Scientist: The target is a Mos1 transposase HTH domain-containing protein from Endopterygota: MDKNVEQRHCLKFCVLSEISCAEARKMLQKAYGPATISKTRAYEWYKAFKDGREIVDDLHRSGLN

The starting antibody Fv, with chains H: and L: each numbered sequentially, is: VH: EVQLVQSGAEVKKPGASVKVSCKASGYTFTEYFTHWVRQAPGQGLEWIGGIYLEFGKIVYRRKFQGRVTMTADTSTSTVYMELSSLRSEDTAVYYCARGDTQRGIDVWGQGTLVTVSS VL: DVQVTQSPSSLSASVGDRVTITCRSSQSVDEDDDFYTISWYLHKPGKAPQLLIYEESNRFSGVPDRFSGSGSGTDFTLTISSLQPEDFATYYCMQQGSFTATFGQGTKVEIK

A model of the two together, with the target as the first chain:
Amino acid sequence: MDKNVEQRHCLKFCVLSEISCAEARKMLQKAYGPATISKTRAYEWYKAFKDGREIVDDLHRSGLN
Amino acid sequence: EVQLVQSGAEVKKPGASVKVSCKASGYTFTEYFTHWVRQAPGQGLEWIGGIYLEFGKIVYRRKFQGRVTMTADTSTSTVYMELSSLRSEDTAVYYCARGDTQRGIDVWGQGTLVTVSS
Amino acid sequence: DVQVTQSPSSLSASVGDRVTITCRSSQSVDEDDDFYTISWYLHKPGKAPQLLIYEESNRFSGVPDRFSGSGSGTDFTLTISSLQPEDFATYYCMQQGSFTATFGQGTKVEIK
């Protein structure tokens, strides 16, 4: 599994567990080191999952249909 | 080459609508935020909103909520911004621009002059 | 909406001067549900804006090293260490969240 996709699953779990994005990023940095998803990307995915996004993989088609 | 090409200048009367197109090439535009920014004569840059298809987000600045609609056509890699109920203060150059929330707005369209006059 | 205030609104300086422009936002970077980052742009009449600095302090590709950004929390600065004739322009900071953005009102830099 792509390490970026792995981290998206972790962020979704953190949303569901009511763990803040700031705390989630600290845990991801410890686990992934240089491969850690960027701060910007982490907040984008965290906010998307909190707003109800279910799909963890990149969308091939527009999600605006 | 990464490029954004906008539709041509428009002249409109108050109360009309304008729809500006922005064709993206050289990249997968659905994976980037597309911003719309305007500059009225003698004024600064003003963010209108944007569309980020990867996350299913269309966001409008509160000032424009209810007057602006942003859409995309993935088959032509084109983003559209429609502004309705035009007023003279909407006269501006309108830019579409590619942003990466990590790296800011790195690619800009050439701008589209919209003139609203009676 | 986040509010972003630049100062000064304009300034005049000579070639070789150090110029500092400040940007203050109504919200701090890093929040539980979202965060904000600051970028800096150069804008000349008749041309599209150009990115100078992103994520507060990172110089964009091809930007001369006389341009630097710094700051944290709500207060940020753009510094031009030795002003050049081509640096006559209006400068904007922009605060950007995950899906939102706000420009400062701009700072016009005039070369004497």

Colleague: All structures and binding outcomes here are computed, not measured.

Scientist: The first mutant swaps I to Y at position H:51, D to V at L:30 and D to F at L:33. Only L:D33 has a steady contact, a salt bridge to target K50. Which binds more tightly, mutant or start?

Colleague: The start is predicted to, so it remains the current lead. The mutant has no reliable pose, possibly because that charge pair is lost.

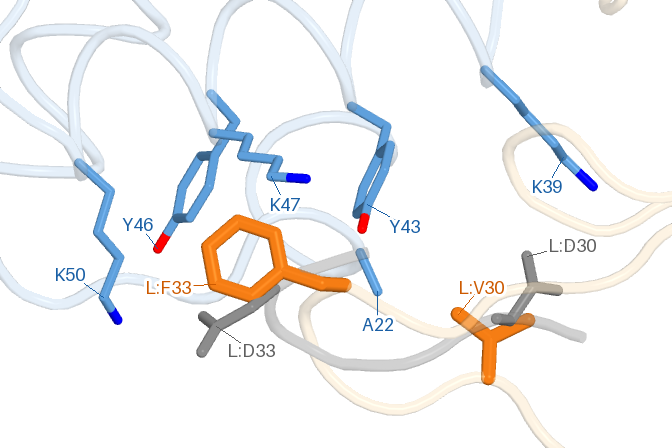
D to F at L:33 and D to V at L:30 near target Y43 and K50, with old side chains gray, new ones orange and the target blue. These views use one predicted model apiece and draw its polar contacts as dashes; some don't hold up in repeat predictions, and the text doesn't count them.

Scientist: H:F55 rests against target E44, W45 and A48. Does F to L there, with D to F at L:30, improve complementarity?

Colleague: No, predicted binding worsens, and the placement is uncertain. Leucine may cover that helix less fully than a ring.

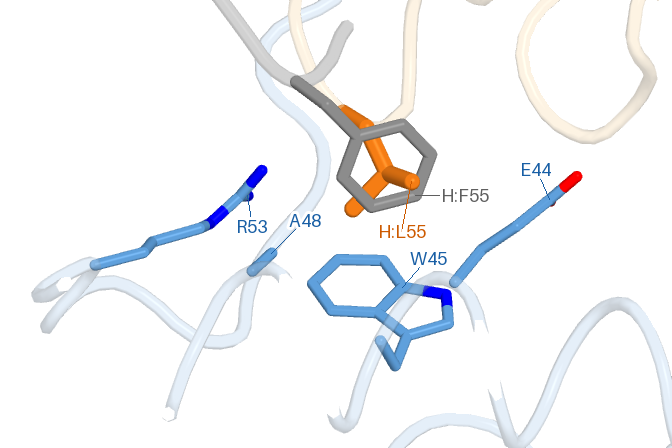
F to L at H:55 beside target E44, W45 and A48.

Scientist: H:E54 salt-bridges target R53 and contacts D58 and L59. Is E to V there, with F to W at H:55, a gain-of-binding mutant?

Colleague: No, it is predicted to lose binding. No clear pose emerges; lost polar contacts or the larger ring could be responsible.

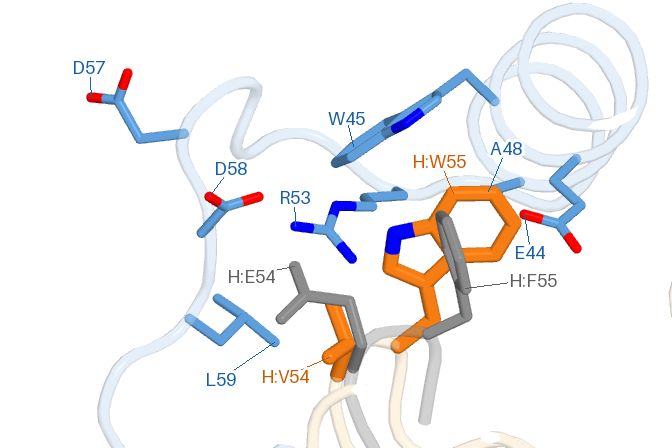
E to V at H:54 and F to W at H:55, overlaid on the lead's pose near target W45 and R53.

Scientist: L:F35 touches target K39 and Y43, while L:S98 touches E44 and K47. Is binding better with F to Y at L:35 and S to V at L:98?

Colleague: Yes, far better in the prediction, making this the current lead. Both keep their contacts, while L:Y35 adds target T40 and L:V98 adds Y43. H:T101 also reaches T40, and L:D33 hydrogen-bonds to Y46. Fuller packing along the helix probably helps, though neither swap can take sole credit.

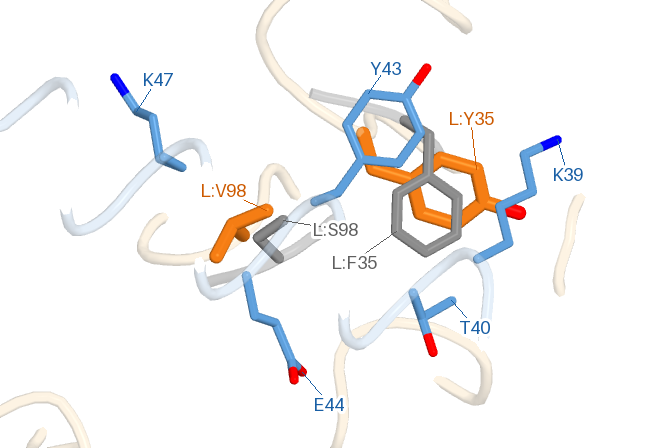
F to Y at L:35 and S to V at L:98 against target T40, Y43 and K47.

Scientist: I'm considering ordering Q to Y at H:102, which touches target T40, with V to H at L:98, which touches Y43, E44 and K47. Better or worse?

Colleague: Worse; expected binding drops. H:Y102 reaches T40 and Y43, but L:H98 keeps only K47, and H:Y52 and L:D32 lose hydrogen bonds. Histidine may fit valine's spot poorly.

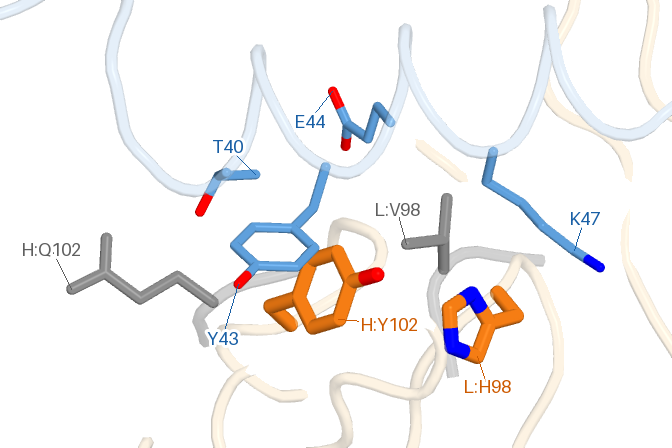
Q to Y at H:102 and V to H at L:98 near target T40, Y43 and K47.

Scientist: In the current lead, H:Y52 hydrogen-bonds to target E44 and H:E54 pairs with R41. Compare Y to P at H:52 plus E to D at H:54 with it: which binds more tightly?

Colleague: The lead, by a wide predicted margin. The mutant cannot be placed confidently. Proline could distort the loop, and aspartate may fall short of R41.

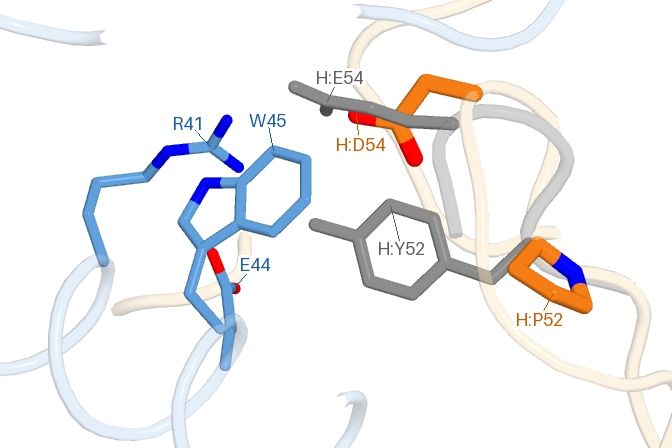
Y to P at H:52 and E to D at H:54, overlaid on the lead's pose near target R41 and E44.

Scientist: H:T101 sits against target T40 and hydrogen-bonds to E44, which L:V98 also touches. Do T to F at H:101 and V to N at L:98 improve the fit?

Colleague: No, modelled binding worsens sharply. H:F101 only grazes T40 and E44, while L:N98 hydrogen-bonds to K47 but leaves Y43 and E44. Both seem to loosen the hold on the helix.

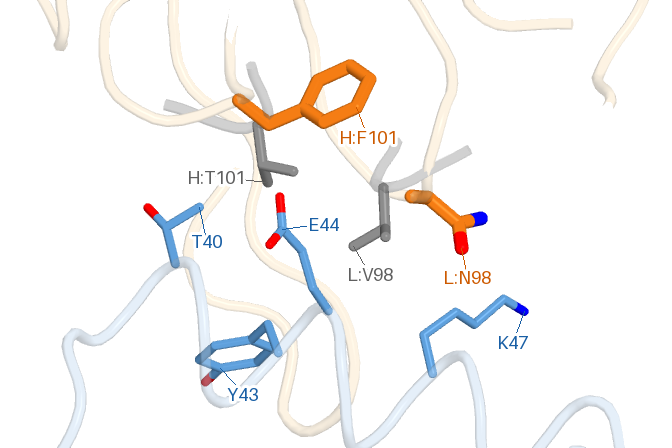
T to F at H:101 and V to N at L:98 near target T40, E44 and K47.

Scientist: H:F29 has no steady contact, and H:L53 just brushes target L59. Do F to Y at H:29 and L to Y at H:53 count as a gain?

Colleague: Yes, predicted binding rises, and this becomes the current lead. H:Y53 lies against the target's H60 while H:Y29 still has no steady partner, so the loop contact is the likelier, though unproven, cause.

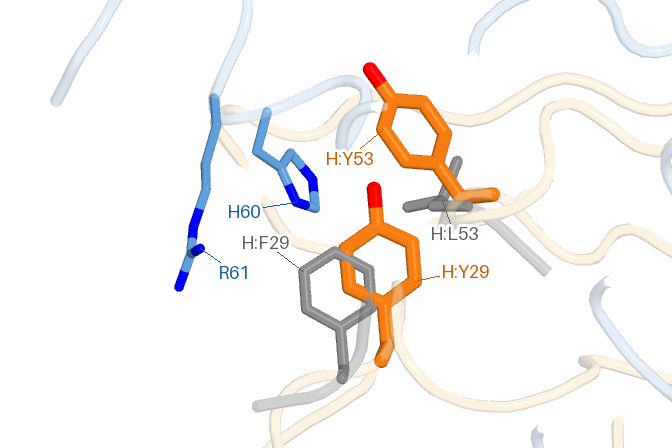
F to Y at H:29 and L to Y at H:53, with target H60 and R61.

Scientist: H:K57 salt-bridges target D51. Is binding better with K to V there, plus F to I at H:55 and T to S at H:101, both helix contacts?

Colleague: No, it is predicted to be far worse, and the pose shifts. H:V57 trades the bridge for contact with target R53, H:I55 loses A48, and H:S101 loses T40. Those losses probably add up.

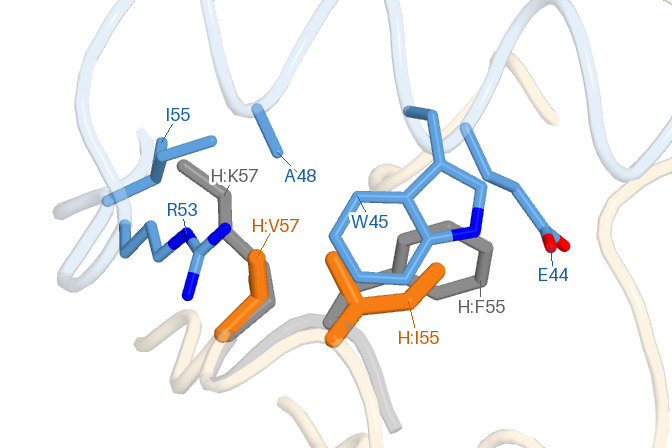
F to I at H:55 and K to V at H:57 near target A48 and R53, with the lead overlaid on the new pose.

Scientist: Should I order F to R at H:55, Y to M at L:35 and V to Y at L:98? The old residues line the target helix from K39 to A48.

Colleague: Expected binding drops steeply, with no dependable pose. Disturbing three packing sites together may be too much.

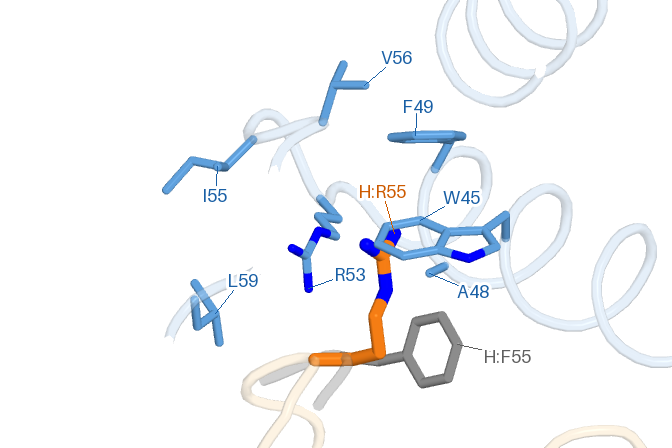
F to R at H:55, overlaid on the lead's pose near target W45, A48 and R53.

Scientist: Next are T to I at H:101, E to S at L:31 and F to E at L:99. The threonine bonds to target E44, L:E31 grazes Y43, and L:F99 covers K47 and A48. Which binds more tightly, mutant or lead?

Colleague: The prediction strongly favors the lead and leaves the mutant's pose unresolved. Losing a hydroxyl and an aromatic contact could explain it.

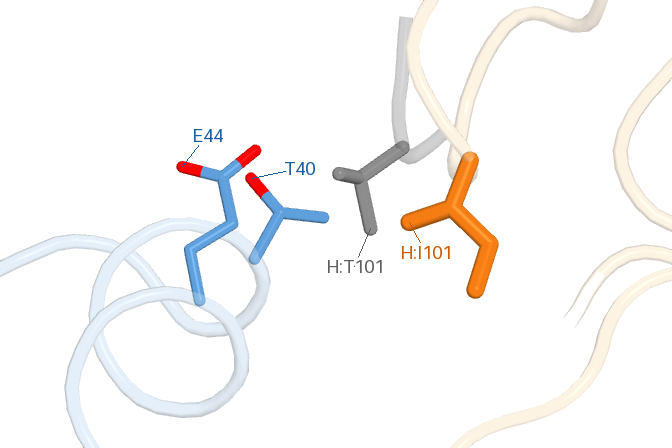
T to I at H:101, overlaid on the lead's pose beside target T40 and E44.

Scientist: L:Y35 and L:V98 both press against target Y43 and its neighbors. Do Y to K at L:35 and V to T at L:98 improve complementarity?

Colleague: No, computed binding is much worse, without a convincing pose. More polar side chains may suit this patch poorly, and lysine could repel target K39.

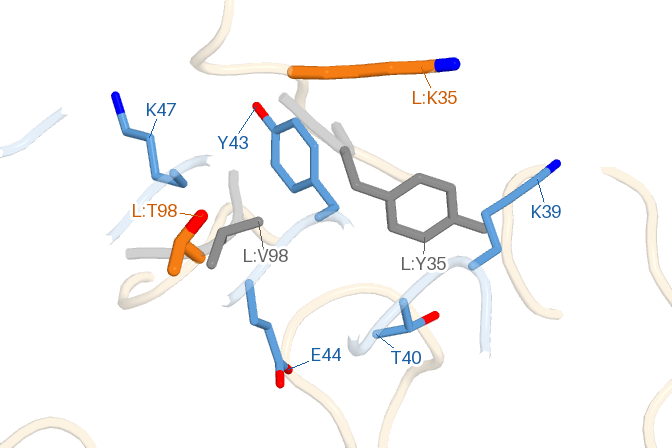
Y to K at L:35 and V to T at L:98 near target K39, Y43 and K47.

Scientist: Is there a gain from Y to Q at L:35 and F to W at L:99, replacing rings that touch target Y43 and A48, respectively?

Colleague: No, a large loss is predicted, and no pose is trustworthy. Glutamine lacks a flat ring, and tryptophan may be too bulky.

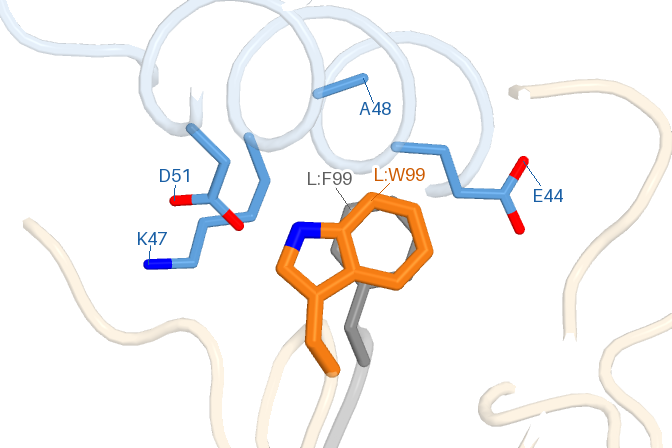
F to W at L:99, overlaid on the lead's pose near target K47 and A48.

Scientist: H:F55 and H:T101 both touch target E44. Is binding better with F to L at H:55 and T to S at H:101?

Colleague: No, worse in the model. H:L55 misses target A48, and H:S101 only skims T40 and E44. The smaller side chains apparently leave gaps that new contacts elsewhere don't offset.

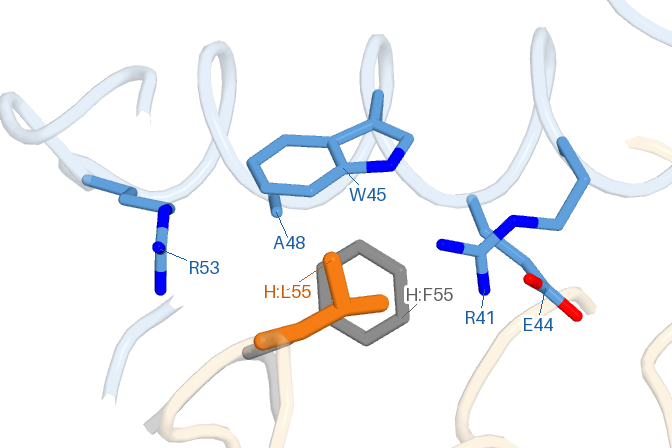
F to L at H:55 near target E44, W45 and A48.

Scientist: Suppose I order Y to R at H:52, Y to L at H:53 and E to D at L:31. The old residues respectively hydrogen-bond to target E44, lean on H60 and graze Y43. Better or worse?

Colleague: Better; predicted binding improves, so this is now the current lead. H:R52 salt-bridges E44 despite the target's positive R41 nearby, H:L53 meets target L64, and L:D31 still only grazes Y43. H:E54 also stops crowding the like-charged target D58. The new bridge plausibly helps, but no mutant isolates it.

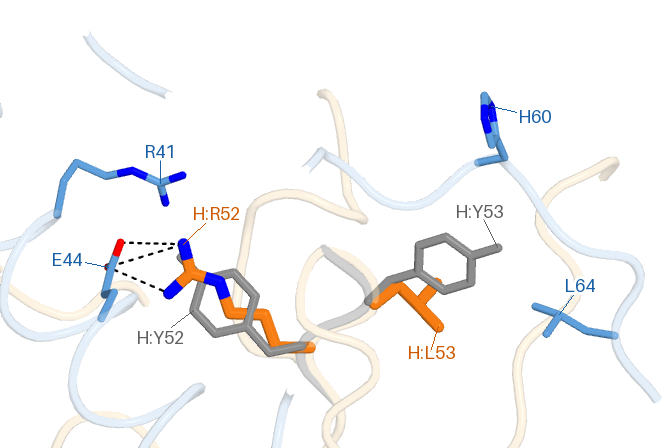
Y to R at H:52 and Y to L at H:53 near target R41, E44, H60 and L64.

Scientist: Take G to A at H:56, T to N at H:101 and D to M at L:32. The glycine brushes target R53 and L59, the threonine bonds to E44, and L:D32 bonds backbone to backbone with C21 and A22. Does mutant or lead bind more tightly?

Colleague: The lead, by far, in the prediction. H:A56 changes little and L:M32 keeps the backbone bonds while adding target S20, but H:N101 loses E44 and H:L53 leaves target L64. The missing E44 bond is a likely contributor.

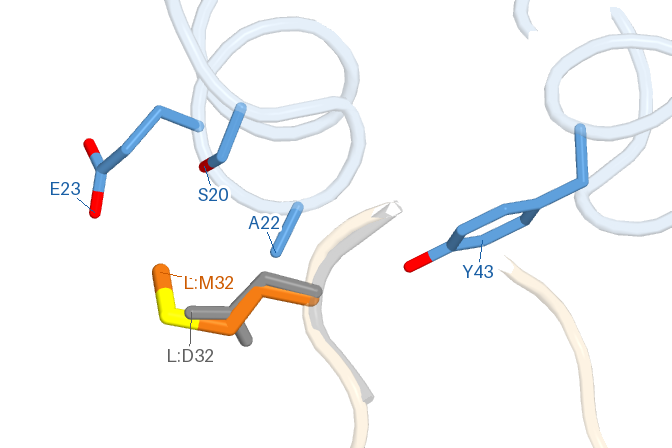
D to M at L:32 near target S20 and A22.

Scientist: Which design is best overall?

Colleague: The current lead, predicted to bind far better than the start, carries H:Y29, H:R52, L:D31, L:Y35 and L:V98: VH: EVQLVQSGAEVKKPGASVKVSCKASGYTYTEYFTHWVRQAPGQGLEWIGGIRLEFGKIVYRRKFQGRVTMTADTSTSTVYMELSSLRSEDTAVYYCARGDTQRGIDVWGQGTLVTVSS VL: DVQVTQSPSSLSASVGDRVTITCRSSQSVDDDDDYYTISWYLHKPGKAPQLLIYEESNRFSGVPDRFSGSGSGTDFTLTISSLQPEDFATYYCMQQGVFTATFGQGTKVEIK

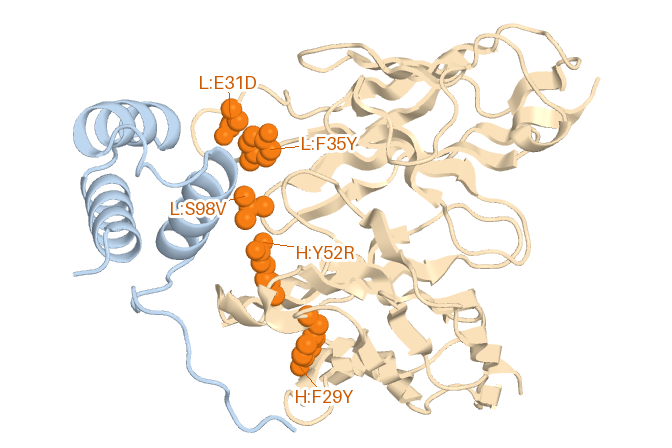
The final complex, with target pale blue, binder pale orange and side chains that differ from the start as orange spheres.

Scientist: What does this target want from a binder?

Colleague: The predictions favor close packing along its helix from K39 to D51: aromatic rings at H:F55, L:Y35 and L:F99, a compact nonpolar L:V98, and H:T101 offering both a methyl group and a hydroxyl. Around these they favor matched charges, pairing H:R52 with target E44, H:E54 with R41, H:K57 with D51, L:D33 with K50 and L:D34 with K47.

The swaps come in groups, so single-position lessons are inferences. Still, every mutant replacing H:F55, H:T101, L:Y35, L:V98 or L:F99 fares worse, even when the substitute is similar. The predictions argue against resizing those side chains, making them more polar or removing the surrounding salt bridges.